# Tuning a minibinder against a response regulator receiver domain

Our target comes from a Sphingobacteriaceae protein containing a response regulator receiver domain. The site combines a largely nonpolar helical surface with neighboring loops, one of them acidic.

Target sequence: MKNSKKHKILVIEDDADVLATIESILTVKGFDVYTSSTGLDAMSLVEEKKPSLVITDIFLGDVDGRIICQSIKNNPQTSHIPIIIISGKPEIYNTIQHVGANDVVLKPFNHETLLQRVERQLCA

Starting binder, 86 residues: SELREFYREYIKEQISRLYRLLSKRIKDGKVDEEDLKRDISRAEKSGNPAEELKKIAEKYGGADEPKFIMIGNFYIFREREKREQQ

Predicted starting complex, target first:
């Protein structure tokens, strides 16, 4: 049994192929990955798993990922957790800043770009 | 500020969802649209518009009360059928 500590990453994405891709990239790199395809359970997952990083899409059906971001950043118990927003629309940068996101990764992204951004947030 | 703008846009979106979720009851005469508009206007001007919209949904929803979830302090009316919903 390996006794290594792993960073826990919560990934919120309603596109099953994108979610599986992100989970695979991060798992291969050695992270503990927790997923939500709807965002409906995002706050309970944050409370239970205490992730070191959250990655969320904006458009999750009924849920806007910016609400998840703002809810995390407005709670003193969770406000320290870095948040990467995934977006297909670059014009939303100013609205993302308002909810406290730490970074934005545009879709489509390559694996190396995603890993660089994740590692930057975890080492900051 | 920009945080107030995001909240305002969220509230406008929830109002739009509430109208869509109540549209059949309005068409069927179960909900007086002018009463609904007045209540929504008062909710927008209140100290907690999201909570007031929840109360409006309870007041006008009847057996088909609009469903919502809470994320943090945000009440979000659910209108999209989820892919796994049965």
């Amino acid at each position: 049994m390996k006794n290594s500590k792993k960073h826990k990453i919560l990934v919120i994405e309603d596109d099953a192929d994108v979610l599986a891709t992100i989970e695979s990239i991060l798992t291969v790199k050695g992270f503990d990955v927790y997923t939500s395809s709807t965002g409906l359970d995002a706050m309970s997952l944050v409370e239970e798993k205490k992730p070191s990083l959250v990655i969320t899409d904006i458009f999750l059906g009924d849920v806007d990922g910016r609400i998840i971001c703002q809810s995390i950043k407005n709670n003193p118990q969770t406000s320290h957790i870095p948040i990467i927003i995934i977006s297909g629309k670059p014009e939303i940068y100013n609205t993302i800043q308002h909810v406290g996101a730490n970074d934005v990764v545009l879709k489509p992204f390559n694996h190396e770009t995603l890993l660089q951004r994740v590692e930057r947030q975890l080492c900051a | 500020s920009e945080l107030r703008e995001f909240y305002r846009e969220y509230i406008k979106e929830q109002i739009s969802r509430l109208y869509r979720l109540l549209s059949k009851r309005i068409k069927d005469g179960k909900v007086d649209e002018e009463d609904l508009k007045r209540d929504i206007s008062r909710a927008e001007k209140s100290g907690n518009p999201a909570e007031e919209l929840k109360k409006i949904a309870e007041k006008y929803g009847g057996a088909d009360e609009p469903k919502f979830i809470m994320i943090g302090n945000f009440y979000i009316f659910r209108e999209r059928e989820k892919r796994e919903q049965q």

The target's helices supply M43, R66, I67, I68, Q70, S71, N74, H98 and V99, while its loops supply G39, L40, G61, D62, V63 and D64. Every structure and every change in binding here is computed, not measured. Each trial alters the best design so far, the incumbent, and is judged against it.

## 1. I71W

The binder's I71, on its first strand, nestles among target M43, V63, I67 and I68, and its backbone hydrogen-bonds to target S71. Does I71W weaken or strengthen the association?

Weakens it, by prediction, and the variant cannot be placed reliably on the target. Tryptophan's broad, rigid ring is probably too large for this space. We keep isoleucine.

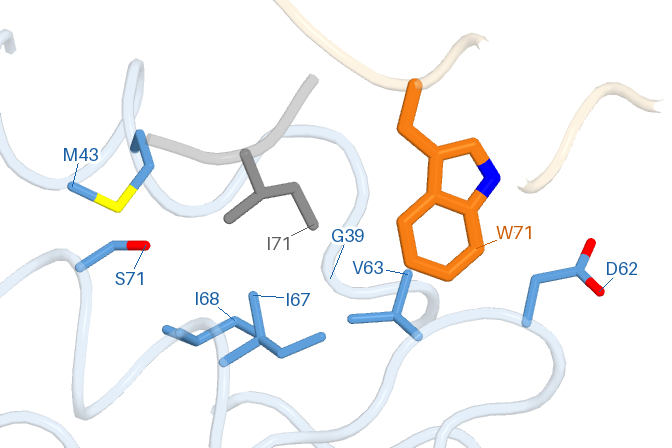
I71W overlaid on the incumbent's pose, with the old side chain gray, the new one orange and target residues, including M43, V63, I67 and I68, blue. Dashes in these pictures mark polar contacts in a single prediction; the text follows the consensus of the predictions, so the two can differ.

## 2. I69E

On the same strand, the binder's I69 rests against target L40. Is I69E worth making?

Probably not; binding is predicted to fall. No dependable pose emerges, plausibly because leucine offers a charged carboxylate nothing in return for the water it must shed. The starting design stays.

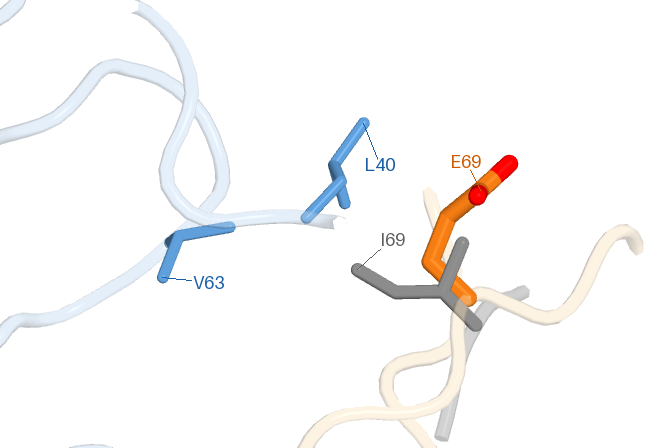
I69E beside target L40 and V63.

## 3. E79K

E79, in a binder loop, hydrogen-bonds through its backbone to target D62. What does E79K do to affinity?

Lowers it, the prediction says, leaving the binding mode uncertain. Lysine near aspartate sounds attractive, but the original bond uses the main chain, and that contact does not explain the loss. E79 remains.

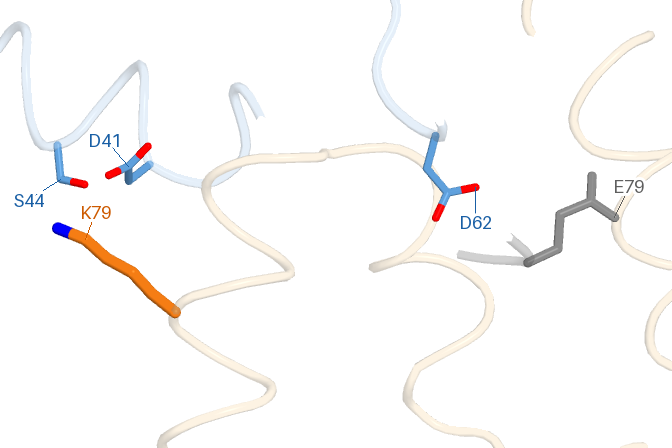
E79K overlaid on the incumbent's pose, with target D41, S44 and D62.

## 4. F74L

From the binder's second strand, F74 lies against target I67 and Q70. What would you expect F74L to do to the strength of binding, if anything?

It is expected to weaken it, and the modelled complex is unreliable. Leucine is still hydrophobic, so the ring's reach and flat face probably matter. We retain phenylalanine.

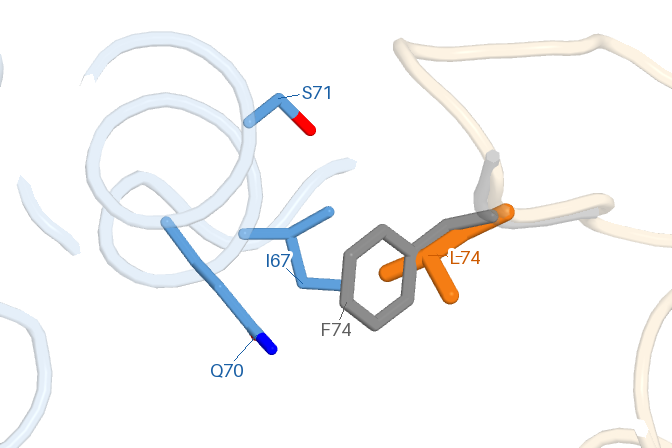
F74L with target I67, Q70 and S71.

## 5. R80F

The binder's loop residue R80 touches target G61 and makes a backbone hydrogen bond to target D62. Does R80F loosen or tighten the association?

Loosens it, as computed, with no trustworthy placement. In this design, an aromatic ring may be a poor substitute for a flexible cation beside an acidic loop. The incumbent stands.

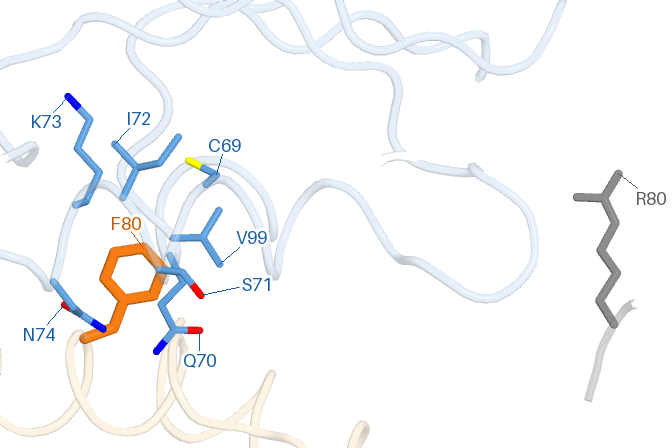
R80F overlaid on the incumbent's pose, with target residues including Q70, S71, N74 and V99.

## 6. E84R

E84, in the binder's fourth helix, has no lasting contact with the target. Is there anything to gain from E84R?

Probably not; predicted binding drops, and the pose is in doubt. The contacts offer no explanation, although reversing a charge could disturb the binder itself. We leave E84 alone.

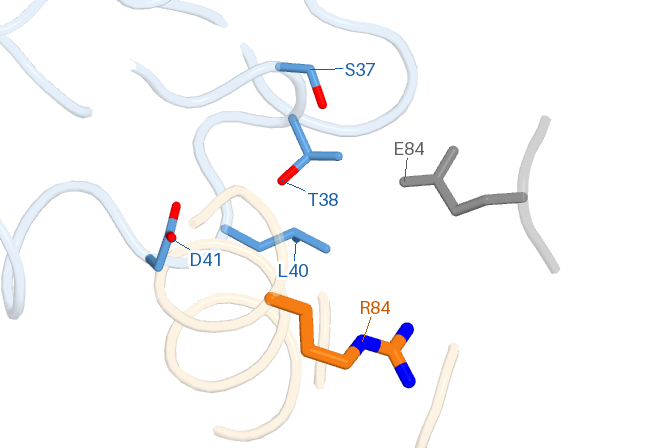
E84R overlaid on the incumbent's pose, with target S37, T38, L40 and D41.

## 7. E79A

Return to the binder's E79 and its backbone bond to target D62. What does E79A do to affinity?

Lowers the predicted affinity, with no clear docking arrangement. Alanine and lysine both retain the backbone, yet both lose, so glutamate may help indirectly, perhaps by shaping the loop. It stays.

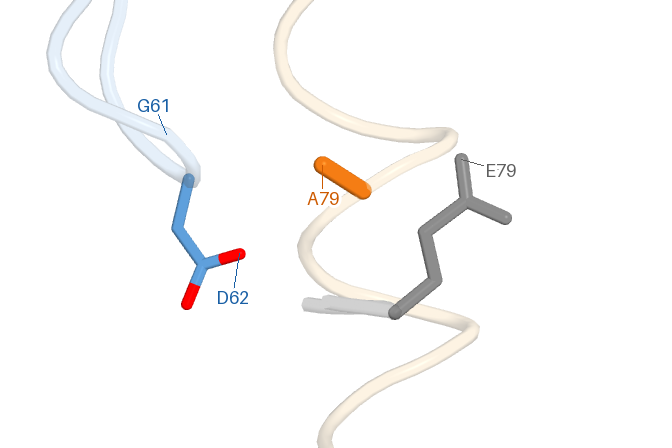
E79A near target G61 and D62.

## 8. E2T

Near the binder's N terminus, loop residue E2 leans on target H98. How would you expect binding to respond to E2T, if at all?

It is predicted to strengthen. Threonine only grazes H98, while the binder's R80 gains a hydrogen bond to the backbone of target G61. A shorter, neutral side chain may let the binder settle differently. This variant becomes the incumbent.

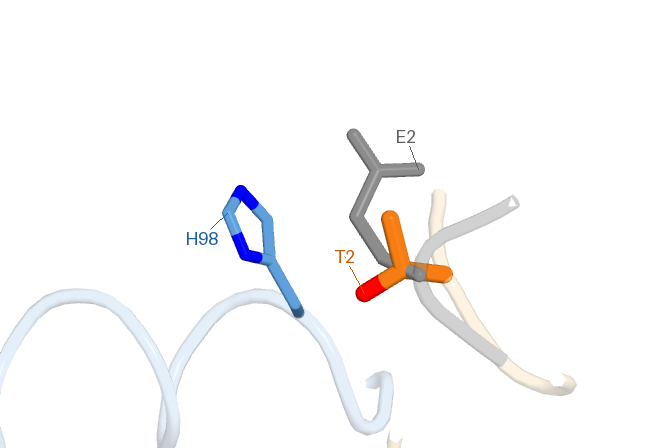
E2T beside target H98.

## 9. F6Q

F6, on the binder's first helix, presses against target R66 and I67. Does F6Q weaken or strengthen the association?

Weakens it greatly in the prediction, and no convincing complex results. A polar amide probably cannot replace a ring that covers isoleucine and the hydrocarbon stem of arginine. We keep F6.

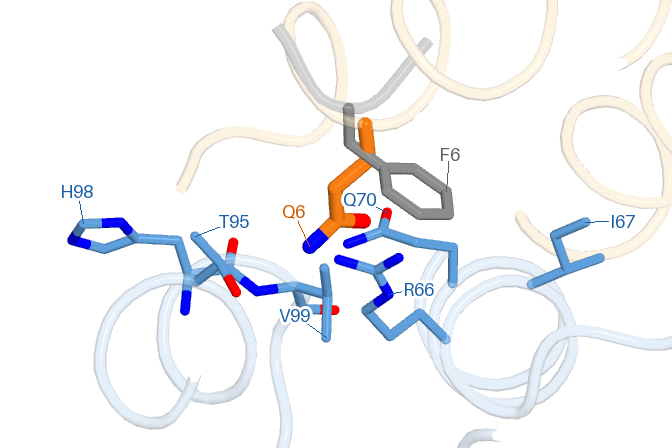
F6Q overlaid on the incumbent's pose, with target residues including R66, I67 and V99.

## 10. R17N

Farther along that helix, the binder's R17 lies against target D62 and hydrogen-bonds to its backbone. Is R17N worthwhile?

Probably not; binding is predicted to fall sharply, and the binder's position becomes uncertain. Asparagine can donate hydrogen bonds, but it is uncharged and probably too short to reach. R17 remains.

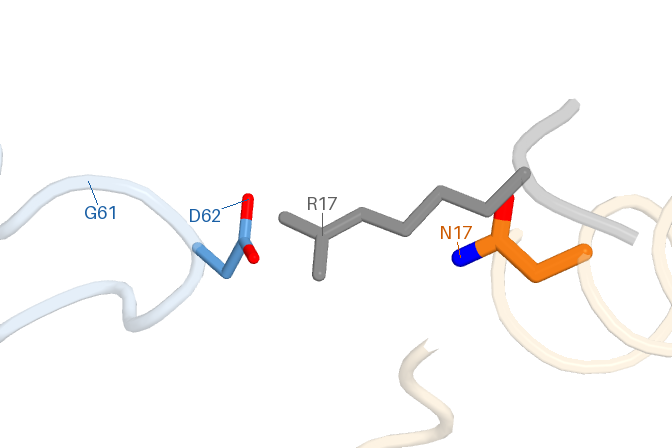
R17N with target G61 and D62.

## 11. R80F

With T2 in place, the binder's R80 touches target G61 and D62, bonding to G61's backbone and, through its own backbone, to D62. What does R80F do to affinity now?

Lowers it steeply, by computation, with no reliable pose. Phenylalanine's side chain cannot donate the hydrogen bond to G61, which may explain the heavier cost in this background. The incumbent holds.

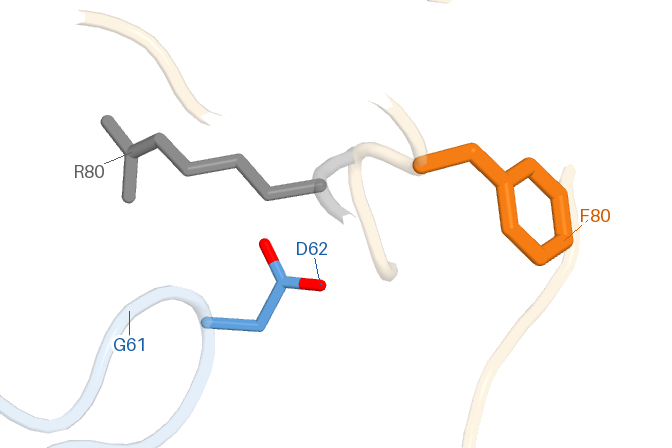
R80F overlaid on the incumbent's pose, with target G61 and D62.

## 12. R17D

Consider again the binder's R17, which contacts target D62 and bonds to its backbone. What would you expect from R17D?

Much weaker binding is predicted, and the variant has no settled placement. Aspartate is short, like asparagine, and may also repel D62. Both results suggest a need for length and positive charge, and we keep arginine.

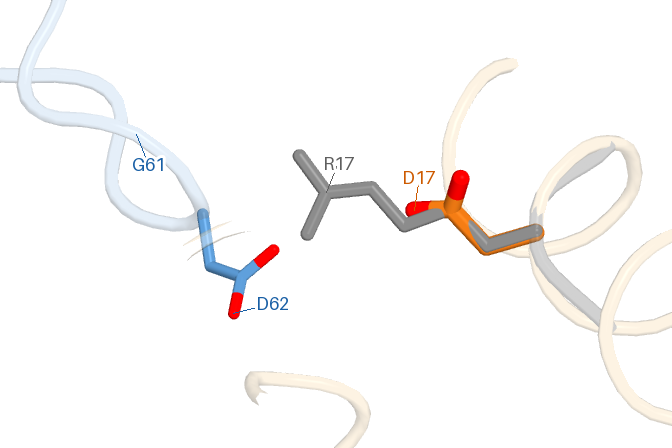
R17D overlaid on the incumbent's pose, with target G61 and D62.

## 13. E9D and I71V

The binder's E9, on the first helix, makes no consistent target contact, while its I71 meets target M43, V63, I67 and I68. Do E9D and I71V together weaken or strengthen the association?

Weaken it, as modelled. D9 is likewise unengaged. V71 keeps the backbone bond to target S71 but packs against I67 alone, and the binder's R80 loses its bond to target G61. An underfilled patch is the likely cause, though we cannot separate the substitutions. Neither is kept.

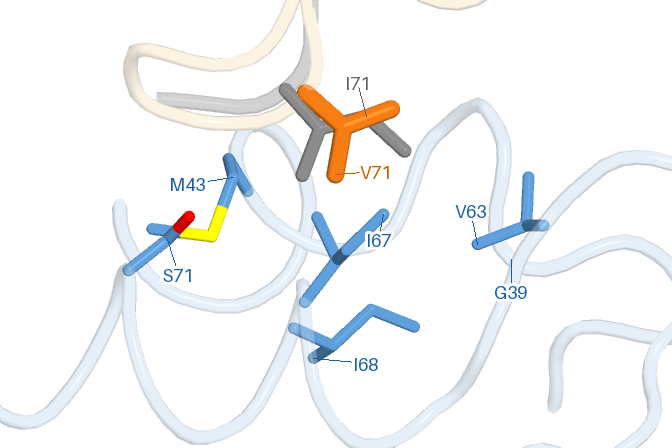
I71V among target residues including M43, V63, I67, I68 and S71.

## 14. I76V

I76, on the binder's second strand, contacts target I67. Is I76V worth making?

Probably, yes. A gain in binding is predicted. V76 sits against target D62 instead, although the binder's E79 now approaches that like charge and its R80 loses the bond to target G61. The smaller side chain may seat better against the loop, but these mixed changes do not clearly explain the gain. We carry I76V forward.

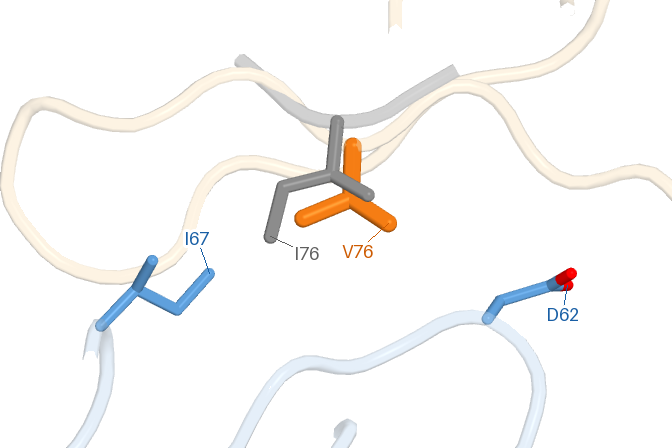
I76V with target D62 and I67.

## 15. I69Y and Y75P

The binder's I69 rests on target L40, while its Y75, on the second strand, has no regular partner on the target. What do I69Y and Y75P do to affinity?

Raise it substantially, according to the prediction. Y69 still contacts L40, P75 makes no persistent contact, and the binder's R78 now meets target D62. Tyrosine may cover leucine more fully, and proline may restrain the backbone favorably, but neither can take sole credit. Both enter the incumbent.

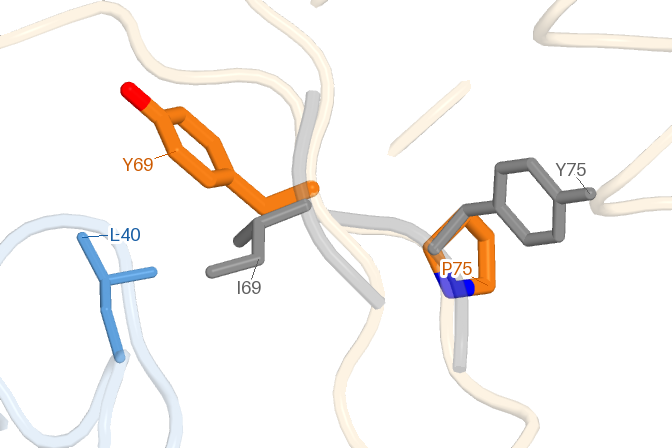
I69Y and Y75P, with target L40.

## 16. V76S

The binder's V76 sits against target D62. What would you expect V76S to do to binding, if anything?

It is expected to weaken it severely, and no credible pose is found. Given that valine beats isoleucine, this position seems to favor modest nonpolar bulk. Serine is smaller still, polar and less inclined to form a strand. Valine stays.

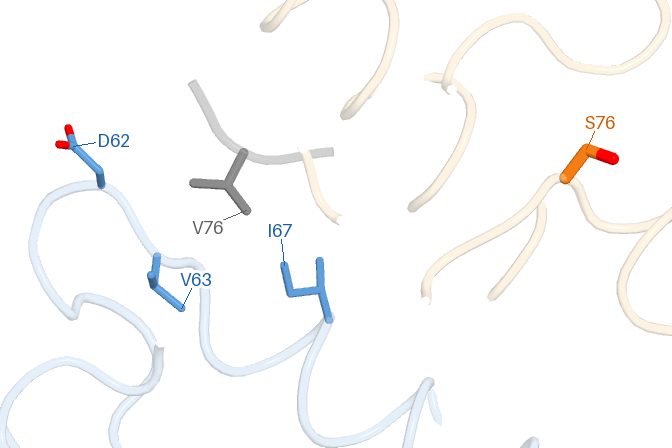
V76S overlaid on the incumbent's pose, with target D62, V63 and I67.

## 17. G72A

G72, in the loop between the binder's strands, just brushes target M43 and S71. Does G72A loosen or tighten the association?

Loosens it markedly, by prediction, leaving the geometry unresolved. The turn may require backbone angles that favor glycine, or there may be no room for a methyl group. We keep G72.

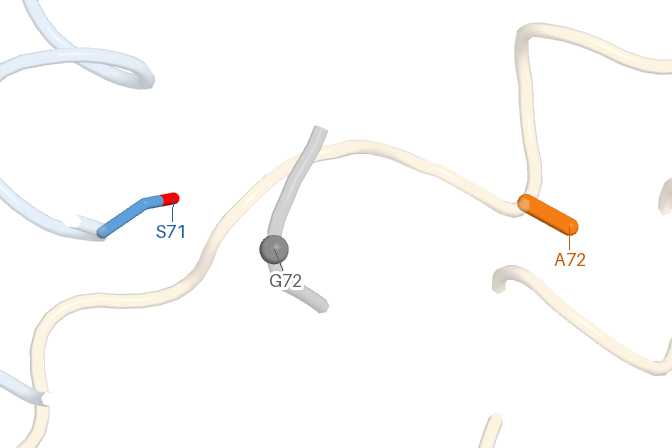
G72A overlaid on the incumbent's pose, with target S71.

## 18. T2S and R80F

The binder's T2 skims target H98, while its R80 touches target G61 and bonds through its backbone to target D62. Are T2S and R80F worth making together?

Not for binding; essentially no change is expected. S2 still skims H98, and F80 keeps the backbone bond but gives up G61. Arginine may matter less now that the binder's R78 engages the same loop, or T2S may offset a loss. The incumbent is unchanged.

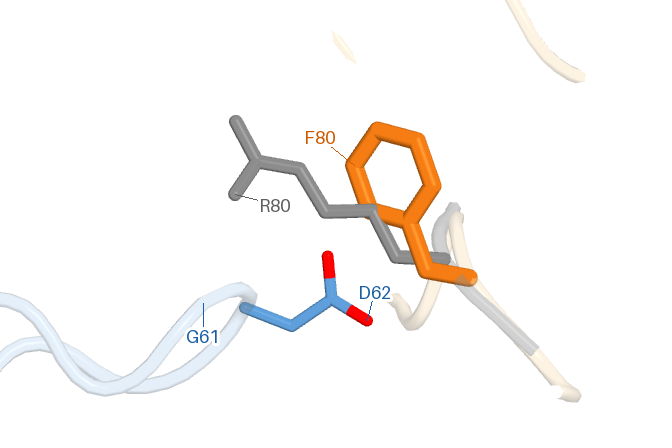
R80F beside target G61 and D62.

## What does this target want from a binder?

The best design overall comes from trial 15. It carries E2T, I69Y, Y75P and I76V, has a confidently modelled interface, and is predicted to bind far better than the start.

Final sequence: STLREFYREYIKEQISRLYRLLSKRIKDGKVDEEDLKRDISRAEKSGNPAEELKKIAEKYGGADEPKFYMIGNFPVFREREKREQQ

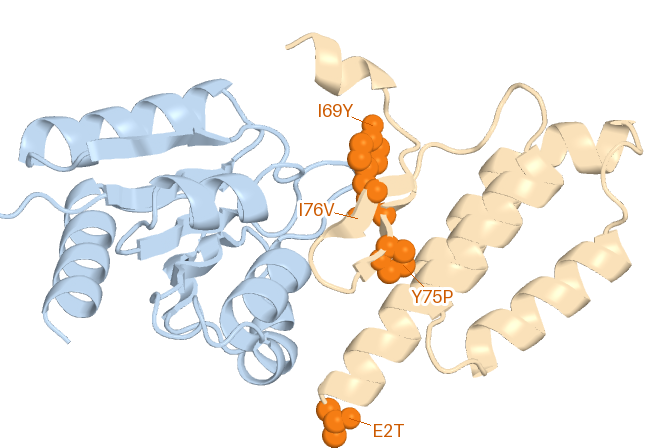
The final complex, with the target pale blue, the binder pale orange and side chains that differ from the start as orange spheres.

First, the predictions favor well-fitted nonpolar side chains around target I67, which the binder surrounds with F6, Y10, I71 and F74. They prefer aromatic rings at binder positions 6 and 74, and isoleucine at 71, whose backbone also bonds to target S71. Against target L40, they favor a hydrophobic or aromatic residue at position 69, with tyrosine tested only alongside P75.

Second, they favor engaging target D62 from several directions. The binder's R17 and R78 form salt bridges to it, V76 rests against it, and the backbones of E79 and R80 hydrogen-bond to it. Glutamate beats lysine and alanine at 79 in the starting design, while the need for arginine at 80 appears to depend on the rest of the sequence. At the edge, threonine is preferred over glutamate at binder position 2.

What should the binder avoid? The predictions disfavor tryptophan at 71, polar replacements at 6, 69 and 76 that strip away nonpolar surface, and short side chains at 17. They also favor keeping G72 and E84, so a residue with little or no target contact is not necessarily free to change.